Engineer: A tryptophan on one of the target's helices lies against a methionine, a glutamate and an alanine of our helical minibinder. The target is a bacterial alkyl hydroperoxide reductase, with this sequence: MLNETLLRRTFRIAAVYNICWGAVMVLFPNLLFELFGLPPMNYPFVMSGLGMCIGLYGYGYWVVAGDLRRYPQLVILGFLGKTLGPIGWFWTVVTAGLPLRTMWTNVLNDFIWLPFFIAYFIWYRRQIHALSHAAQG

The starting binder is: SKKTFILDLKMEAIAAILLVVFAILYALASQVFDAEDKAKANGNNPEDKKKVKEAKKKLKSKAKKTAKFAVKSYKKMQEIVEEIEEALEAQ

Predicted starting complex, target first:
């Protein structure tokens, strides 16, 4: 299909991005708060745990890139993370006074990726319909 | 406030630098993956393996140059922000 090469490239690059960024967060858990202009966290190991989870998503995206048809559930998990994460972050901005400027992390980690995840779901739906049609014929 | 304005400006500049870095690295990584896919399709002959190695070397070299550019840009941004901050205090 016309979009398979783009999707494979995108998930491979998303995997590397998440693994590298996750590793940075694991090793330097206060870095983001320093960049935000906020005081250091009371419990920076929580941010390191988030970094580990981001890295694990990176592994999932690498697996997807190796076989675009086999693991759509990993793409669903990634999509949910990239939509629910910014929603929760924005809620914190509104309710707890987290500065809006911190949402640039959501732009870089989530929003620029979402069109590609949506393209995957459109592409995947077409794959299911093609298989259904071939089975009939 | 003046403090909020300065912090917002810094975050916008940092995001812009990182978006440029991302675009450059995305293009370079795509070239490496394309070379690897072509080599695999052709049975990993020595000529295609050489092209993969060359693309990886180019990525590594350009990634280092891109990182140096990003650091220089960040330092320049800090100087400009400090100048703006001083100008605002003079008001």
């Amino acid at each position: 299909m016309l979009n398979e090469t783009l999707l494979r490239r995108t998930f491979r690059i998303a995997a590397v991005y998440n693994i590298c960024w996750g590793a940075v967060m694991v090793l330097f858990p206060n870095l983001l708060f320093e960049l935000f202009g906020l005081p250091p966290m009371n419990y920076p190991f929580v941010m390191s745990g988030l970094g580990m989870c981001i890295g694990l998503y990176g592994y999932g995206y690498w697996v997807v890139a190796g076989d675009l048809r086999r693991y759509p559930q990993l793409v669903i998990l990634g999509f949910l993370g990239k939509t629910l994460g910014p929603i929760g972050w924005f809620w914190t901005v509104v309710t707890a006074g987290l500065p809006l400027r911190t949402m640039w992390t959501n732009v870089l980690n989530d929003f620029i990726w979402l069109p590609f995840f949506i393209a995957y779901f459109i592409w995947y739906r077409r794959q299911i319909h093609a298989l259904s049609h071939a089975a009939q014929g | 406030s003046k403090k909020t304005f300065i912090l917002d400006l810094k975050m916008e500049a940092i995001a812009a630098i990182l978006l440029v870095v991302f675009a450059i690295l995305y293009a370079l990584a795509s070239q490496v993956f394309d070379a690897e896919d072509k080599a695999k399709a052709n049975g990993n002959n020595p000529e295609d393996k050489k092209k993969v190695k060359e693309a990886k070397k180019k990525l590594k070299s350009k990634a280092k140059k891109t990182a140096k550019f990003a650091v220089k840009s960040y330092k320049k941004m800090q100087e400009i922000v400090e100048e703006i901050e001083e100008a605002l205090e003079a008001q």

How do they meet?

Analyst: The binder's first helix runs from the target's Arg101 and that tryptophan, Trp104, across a hydrophobic stretch to Arg9 and Arg12. Every structure and effect here is computed from a predicted interface, not measured. Each variant changes the binder and is compared with the reference, the best design so far.

Engineer: Tyr26 hydrogen-bonds to the target's Thr10 and rests on Ile13. What does Tyr26Trp do?

Analyst: It is predicted to improve binding, and becomes the reference. The hydrogen bond goes, but the indole covers the target's Thr10, Ile13, Trp113 and Phe116, while the binder's Asp37 gains a salt bridge to Arg8. The broader ring probably fills this largely nonpolar patch better.

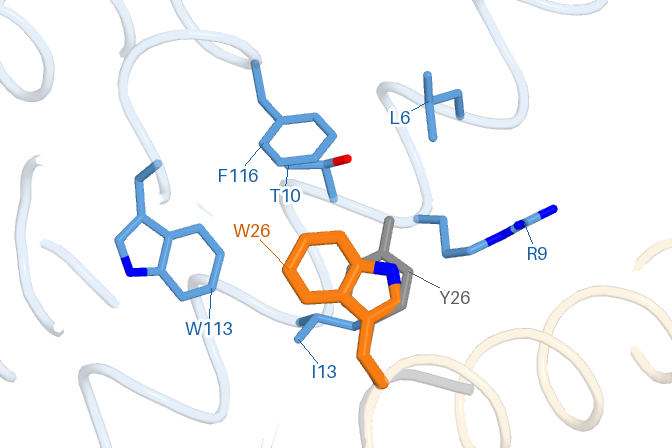
Tyr26Trp near the target's Thr10, Ile13, Trp113 and Phe116, with the old side chain gray, the new one orange and target residues blue. Throughout, dashed lines are the polar contacts of just the one model drawn; the description keeps to bonds found in a majority of the models.

Engineer: Glu12 lies against the target's Trp104, and Leu18 against Leu108. How about Glu12Tyr + Leu18Phe?

Analyst: Predicted binding stays about level, so the reference stands. Tyr12 still meets Trp104, and Phe18 adds the target's Tyr17 to its Leu108 contact. Together, the extra rings seem to offer little.

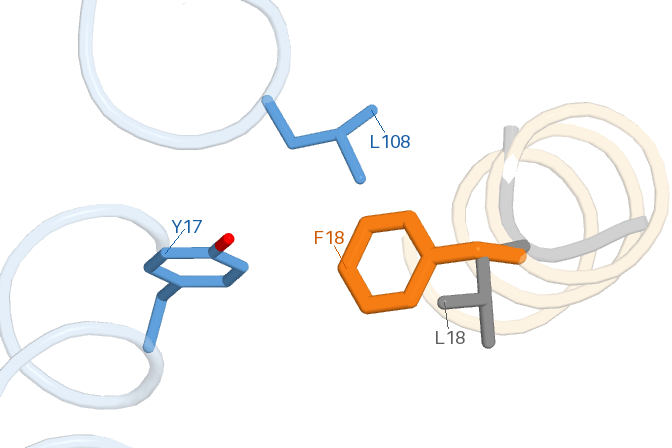
Leu18Phe beside the target's Tyr17 and Leu108.

Engineer: Trp26 spans the target's Thr10, Ile13, Trp113 and Phe116. What happens with Trp26Leu?

Analyst: That is expected to hurt badly, and we keep tryptophan. The variant has no reliable docking arrangement, so its contacts can't be read. Leucine is hydrophobic too, but presumably too small to bridge the patch.

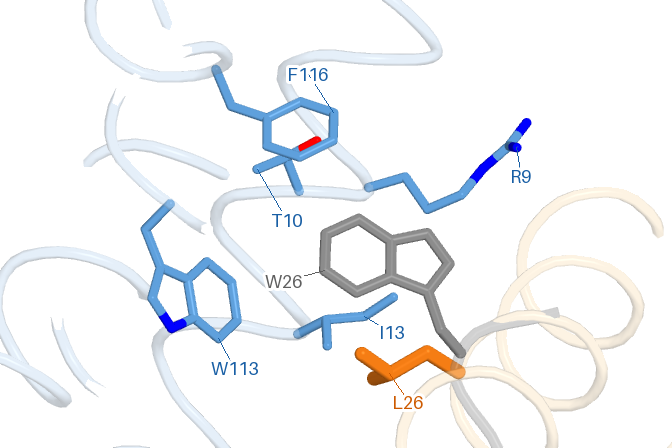
Trp26Leu overlaid on the reference pose, with the target's Thr10, Ile13, Trp113 and Phe116.

Engineer: Leu19 sits on the target's Leu108. And Leu19Met?

Analyst: No real shift in binding is predicted, and leucine stays. Methionine retains Leu108 and also reaches the target's Trp104, but may simply be an equivalent nonpolar cover.

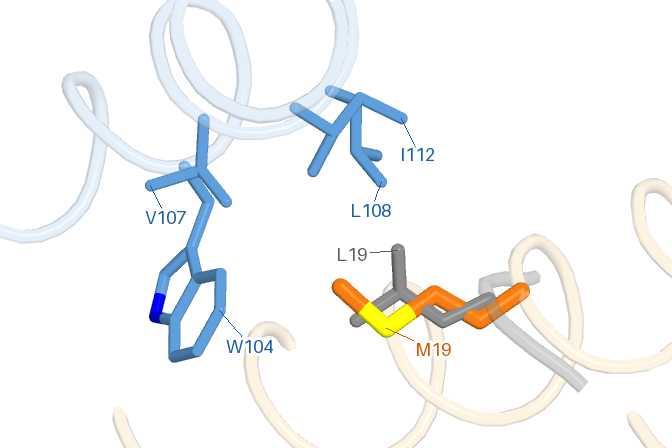
Leu19Met among the target's Trp104, Val107, Leu108 and Ile112.

Engineer: Met11 nestles against the target's Phe36, Arg101 and Trp104. What is the effect of Met11His?

Analyst: It is predicted to diminish binding sharply, so methionine remains. The binder can no longer be placed with confidence. A rigid, polar imidazole probably suits this aromatic nook less well than a flexible, greasy chain.

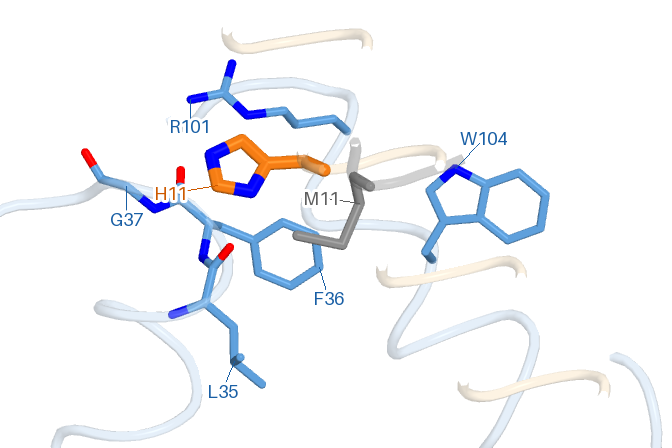
Met11His near the target's Leu35, Phe36, Arg101 and Trp104.

Engineer: In the reference, Phe33 leans on the target's Arg12. How does Phe33Leu fare?

Analyst: Expect it to hurt a great deal; the reference is unchanged. The predicted complex is too uncertain to interpret. A flat aromatic face can lie along an arginine and attract its positive charge, which may be what leucine lacks.

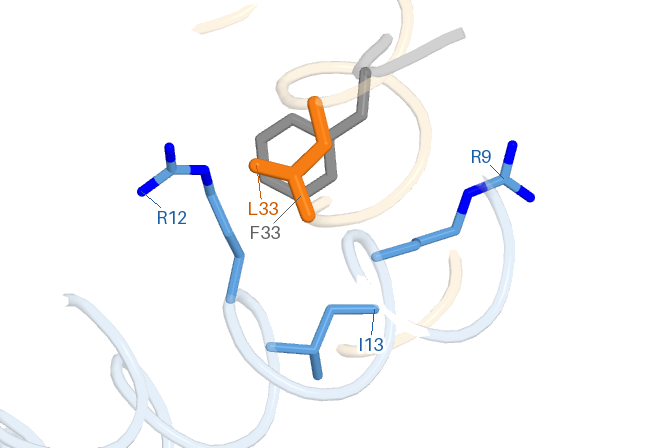
Phe33Leu with the target's Arg9, Arg12 and Ile13.

Engineer: Phe22 touches the target's Tyr17, Ile112 and Trp113. What about Phe22Met?

Analyst: This change is predicted to boost binding and carries forward. Of those neighbors, Met22 clearly retains only Tyr17, so the contacts don't explain the gain. Perhaps a flexible chain lets the helix settle more comfortably.

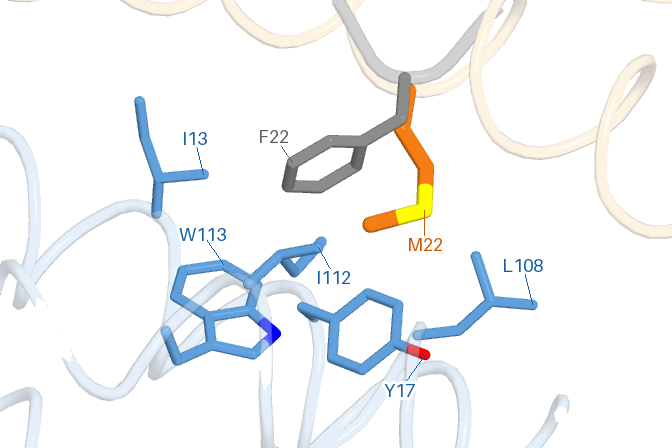
Phe22Met near the target's Tyr17, Ile112 and Trp113.

Engineer: Leu19 rests on the target's Leu108, and Ser30 on Arg9. What comes of Leu19Ile + Ser30Trp?

Analyst: The pair is expected to help, giving a new reference. Ile19 keeps Leu108, while Trp30 spreads over the target's Leu6, Arg9 and Ile13. Elsewhere on the binder, Ala29 meets Ile13, Phe33 meets Arg9, and Asp37 forms a salt bridge with Arg9. The added surface around Trp30 is a plausible reason, though neither change is tested alone.

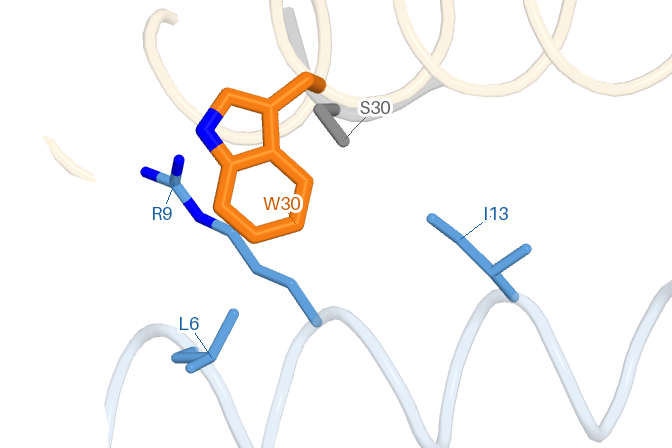
Ser30Trp with the target's Leu6, Arg9 and Ile13.

Engineer: Ile19 contacts the target's Leu108, and Asp37 pairs with Arg8 and Arg9. What does Ile19Thr + Asp37Glu give?

Analyst: Binding is predicted to be severely impaired, so neither is adopted. No dependable pose emerges. Threonine would bring a hydroxyl to a greasy contact, and glutamate's extra length could misplace the charge. Either or both might be responsible.

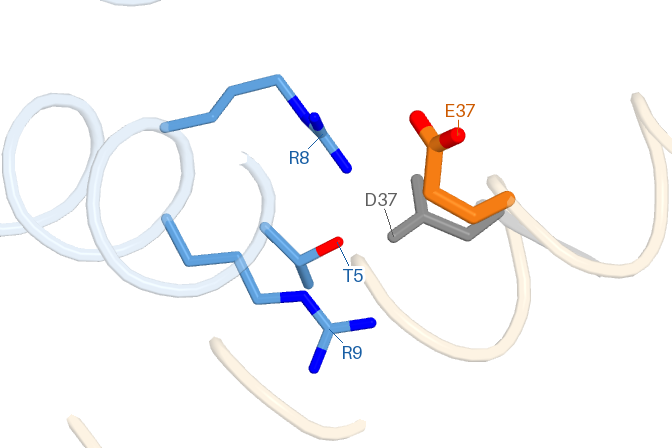
Asp37Glu overlaid on the reference pose, with the target's Thr5, Arg8 and Arg9.

Engineer: Leu7 lies on the target's Gly37 and Arg101, and Asp8 makes a salt bridge with that arginine. And Leu7Glu + Asp8Arg?

Analyst: They are predicted to diminish binding, and both are dropped. Glu7 touches Arg101 without forming a salt bridge and loses Gly37, while Arg8 of the binder only grazes Arg101. The binder's Trp30 also loses the target's Ile13. Giving up the charge pair is a likely cost, but the changes can't be separated.

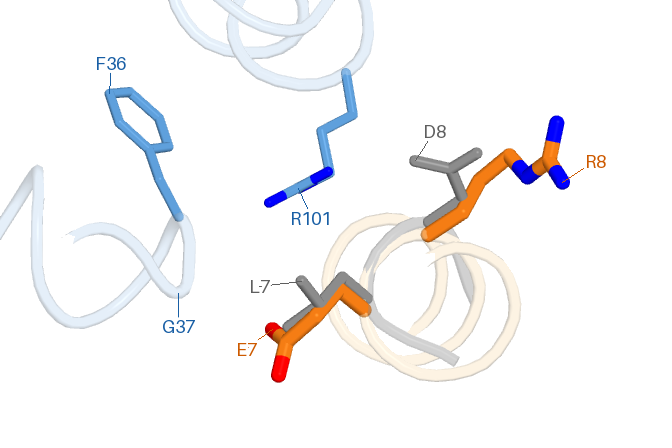
Leu7Glu + Asp8Arg beside the target's Phe36, Gly37 and Arg101.

Engineer: Thr4 just brushes the target's Arg101, and Trp30 covers Leu6, Arg9 and Ile13. What of Thr4Asp + Trp30Tyr?

Analyst: The combination is expected to hurt substantially, and the reference holds. Yet Asp4 gains a salt bridge to Arg101, Tyr30 hydrogen-bonds to Arg9 while keeping Ile13, and the binder's Asp34 presses against Arg9. Contact with Leu6 disappears. That lost coverage may matter, but the contacts don't readily explain so large a drop, and neither change can be singled out.

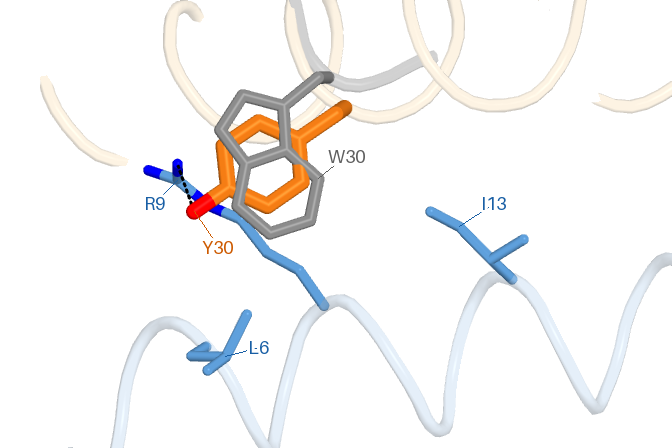
Trp30Tyr with the target's Leu6, Arg9 and Ile13.

Engineer: Glu12 rests against the target's Trp104. How does Glu12Met compare?

Analyst: It is expected to make little difference, so glutamate stays. Met12 meets the same ring, suggesting that the contact doesn't depend on the charge.

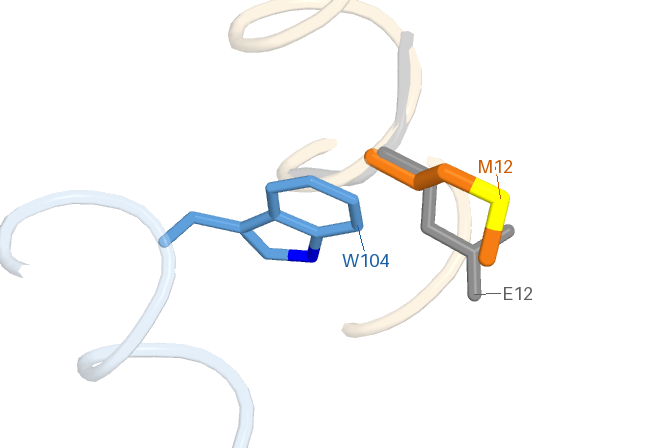
Glu12Met beside the target's Trp104.

Engineer: Trp26 still lies across the target's Thr10, Ile13, Trp113 and Phe116. What does Trp26Asn do?

Analyst: It is predicted to impair binding heavily and is set aside. The binder's placement becomes uncertain. With small polar asparagine and nonpolar leucine both far behind, and tyrosine also trailing tryptophan, this position appears to favor a large aromatic surface.

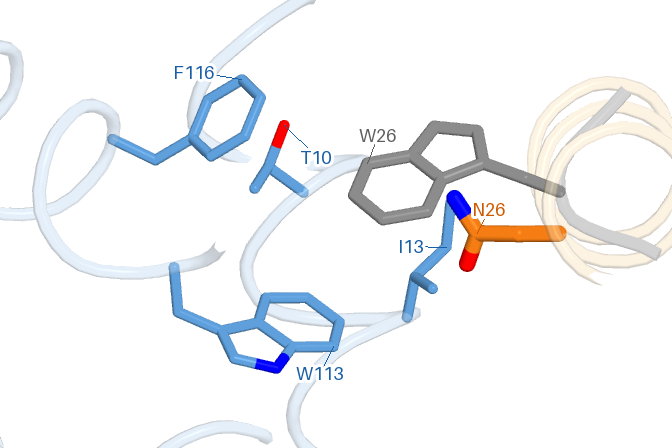
Trp26Asn overlaid on the reference pose, with the target's Thr10, Ile13, Trp113 and Phe116.

Engineer: Leu7 contacts the target's Gly37 and Arg101. How about Leu7Lys?

Analyst: Predicted binding is essentially unchanged, and we retain leucine. Lysine keeps both contacts and hydrogen-bonds to the Gly37 backbone, while the binder's Tyr74 comes onto the target's Leu35. It also brings a positive charge close to Arg101, which may cancel those gains.

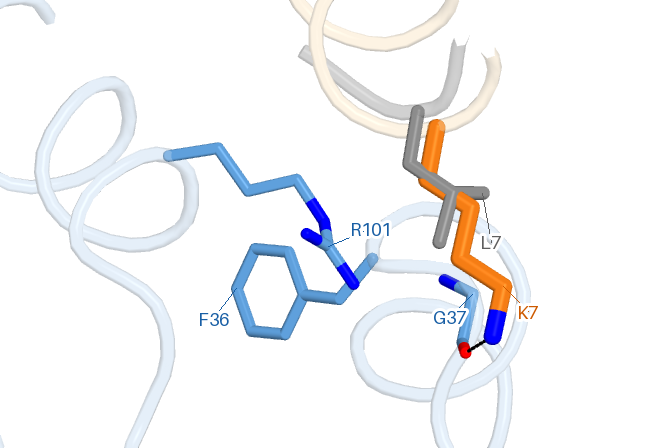
Leu7Lys near the target's Phe36, Gly37 and Arg101.

Engineer: What about Glu12Ile, where the glutamate meets the target's Trp104?

Analyst: It is expected neither to help nor to hurt, leaving the reference in place. Isoleucine touches Trp104, as glutamate, tyrosine and methionine do. The position seems to accept quite varied side chains.

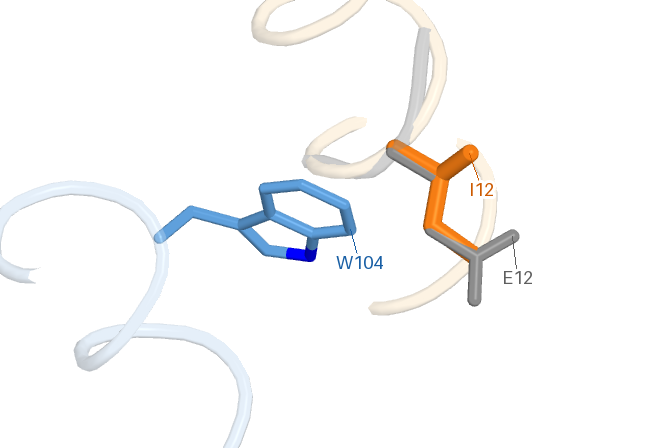
Glu12Ile beside the target's Trp104.

Engineer: Tyr74, on the binder's second helix, only skims the target's Leu35. What follows from Tyr74Val?

Analyst: A boost in binding is predicted, and this becomes the reference. Valine hardly reaches Leu35 either, but the binder's Lys10 now hydrogen-bonds to that residue's backbone, and the binder's Gln78 settles against it. The benefit looks indirect: removing the ring may let its neighbors approach.

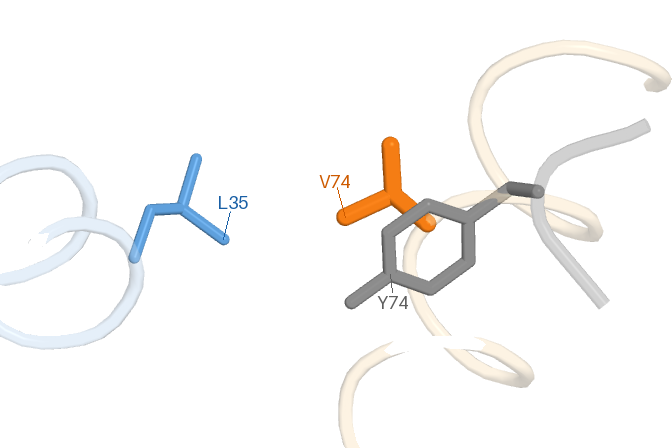
Tyr74Val near the target's Leu35.

Engineer: Which design comes out best overall?

Analyst: The one carrying Leu19Ile + Phe22Met + Tyr26Trp + Ser30Trp + Tyr74Val. It is predicted to improve binding greatly over the start, with a confidently modelled interface. Its sequence is: SKKTFILDLKMEAIAAILIVVMAILWALAWQVFDAEDKAKANGNNPEDKKKVKEAKKKLKSKAKKTAKFAVKSVKKMQEIVEEIEEALEAQ

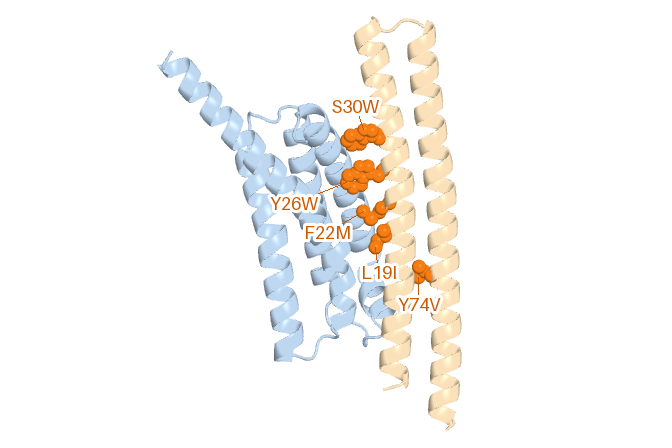
The final complex, with the target pale blue, the binder pale orange and side chains that differ from the start shown as orange spheres.

Engineer: So what does this target want from a binder?

Analyst: The predictions favor a long hydrophobic helix face with acids near both ends. On the binder, the clearest preferences are Trp26 across the target's Thr10, Ile13, Trp113 and Phe116, an aromatic Phe33 by Arg9 and Arg12, and a flexible, nonpolar Met11 by Phe36 and Arg101. Trp30 over the target's Leu6, Arg9 and Ile13 also looks favorable, though its evidence comes from paired changes.

Between these, they favor methionine over phenylalanine at binder position 22 and accept leucine, methionine or isoleucine at 19. The binder's Asp8 pairs with the target's Arg101, and Asp34 and Asp37 with the arginines at the other end. Valine at binder position 74 appears to leave room around the target's Leu35. Position 12 is permissive, and 7 takes leucine or lysine.

They argue against smaller side chains at binder positions 26 and 33 and histidine at 11. With less certainty, they discourage reversing the charge at 8, making 19 polar, shrinking 30 or lengthening 37. An added contact, even a salt bridge, doesn't by itself mean better predicted binding.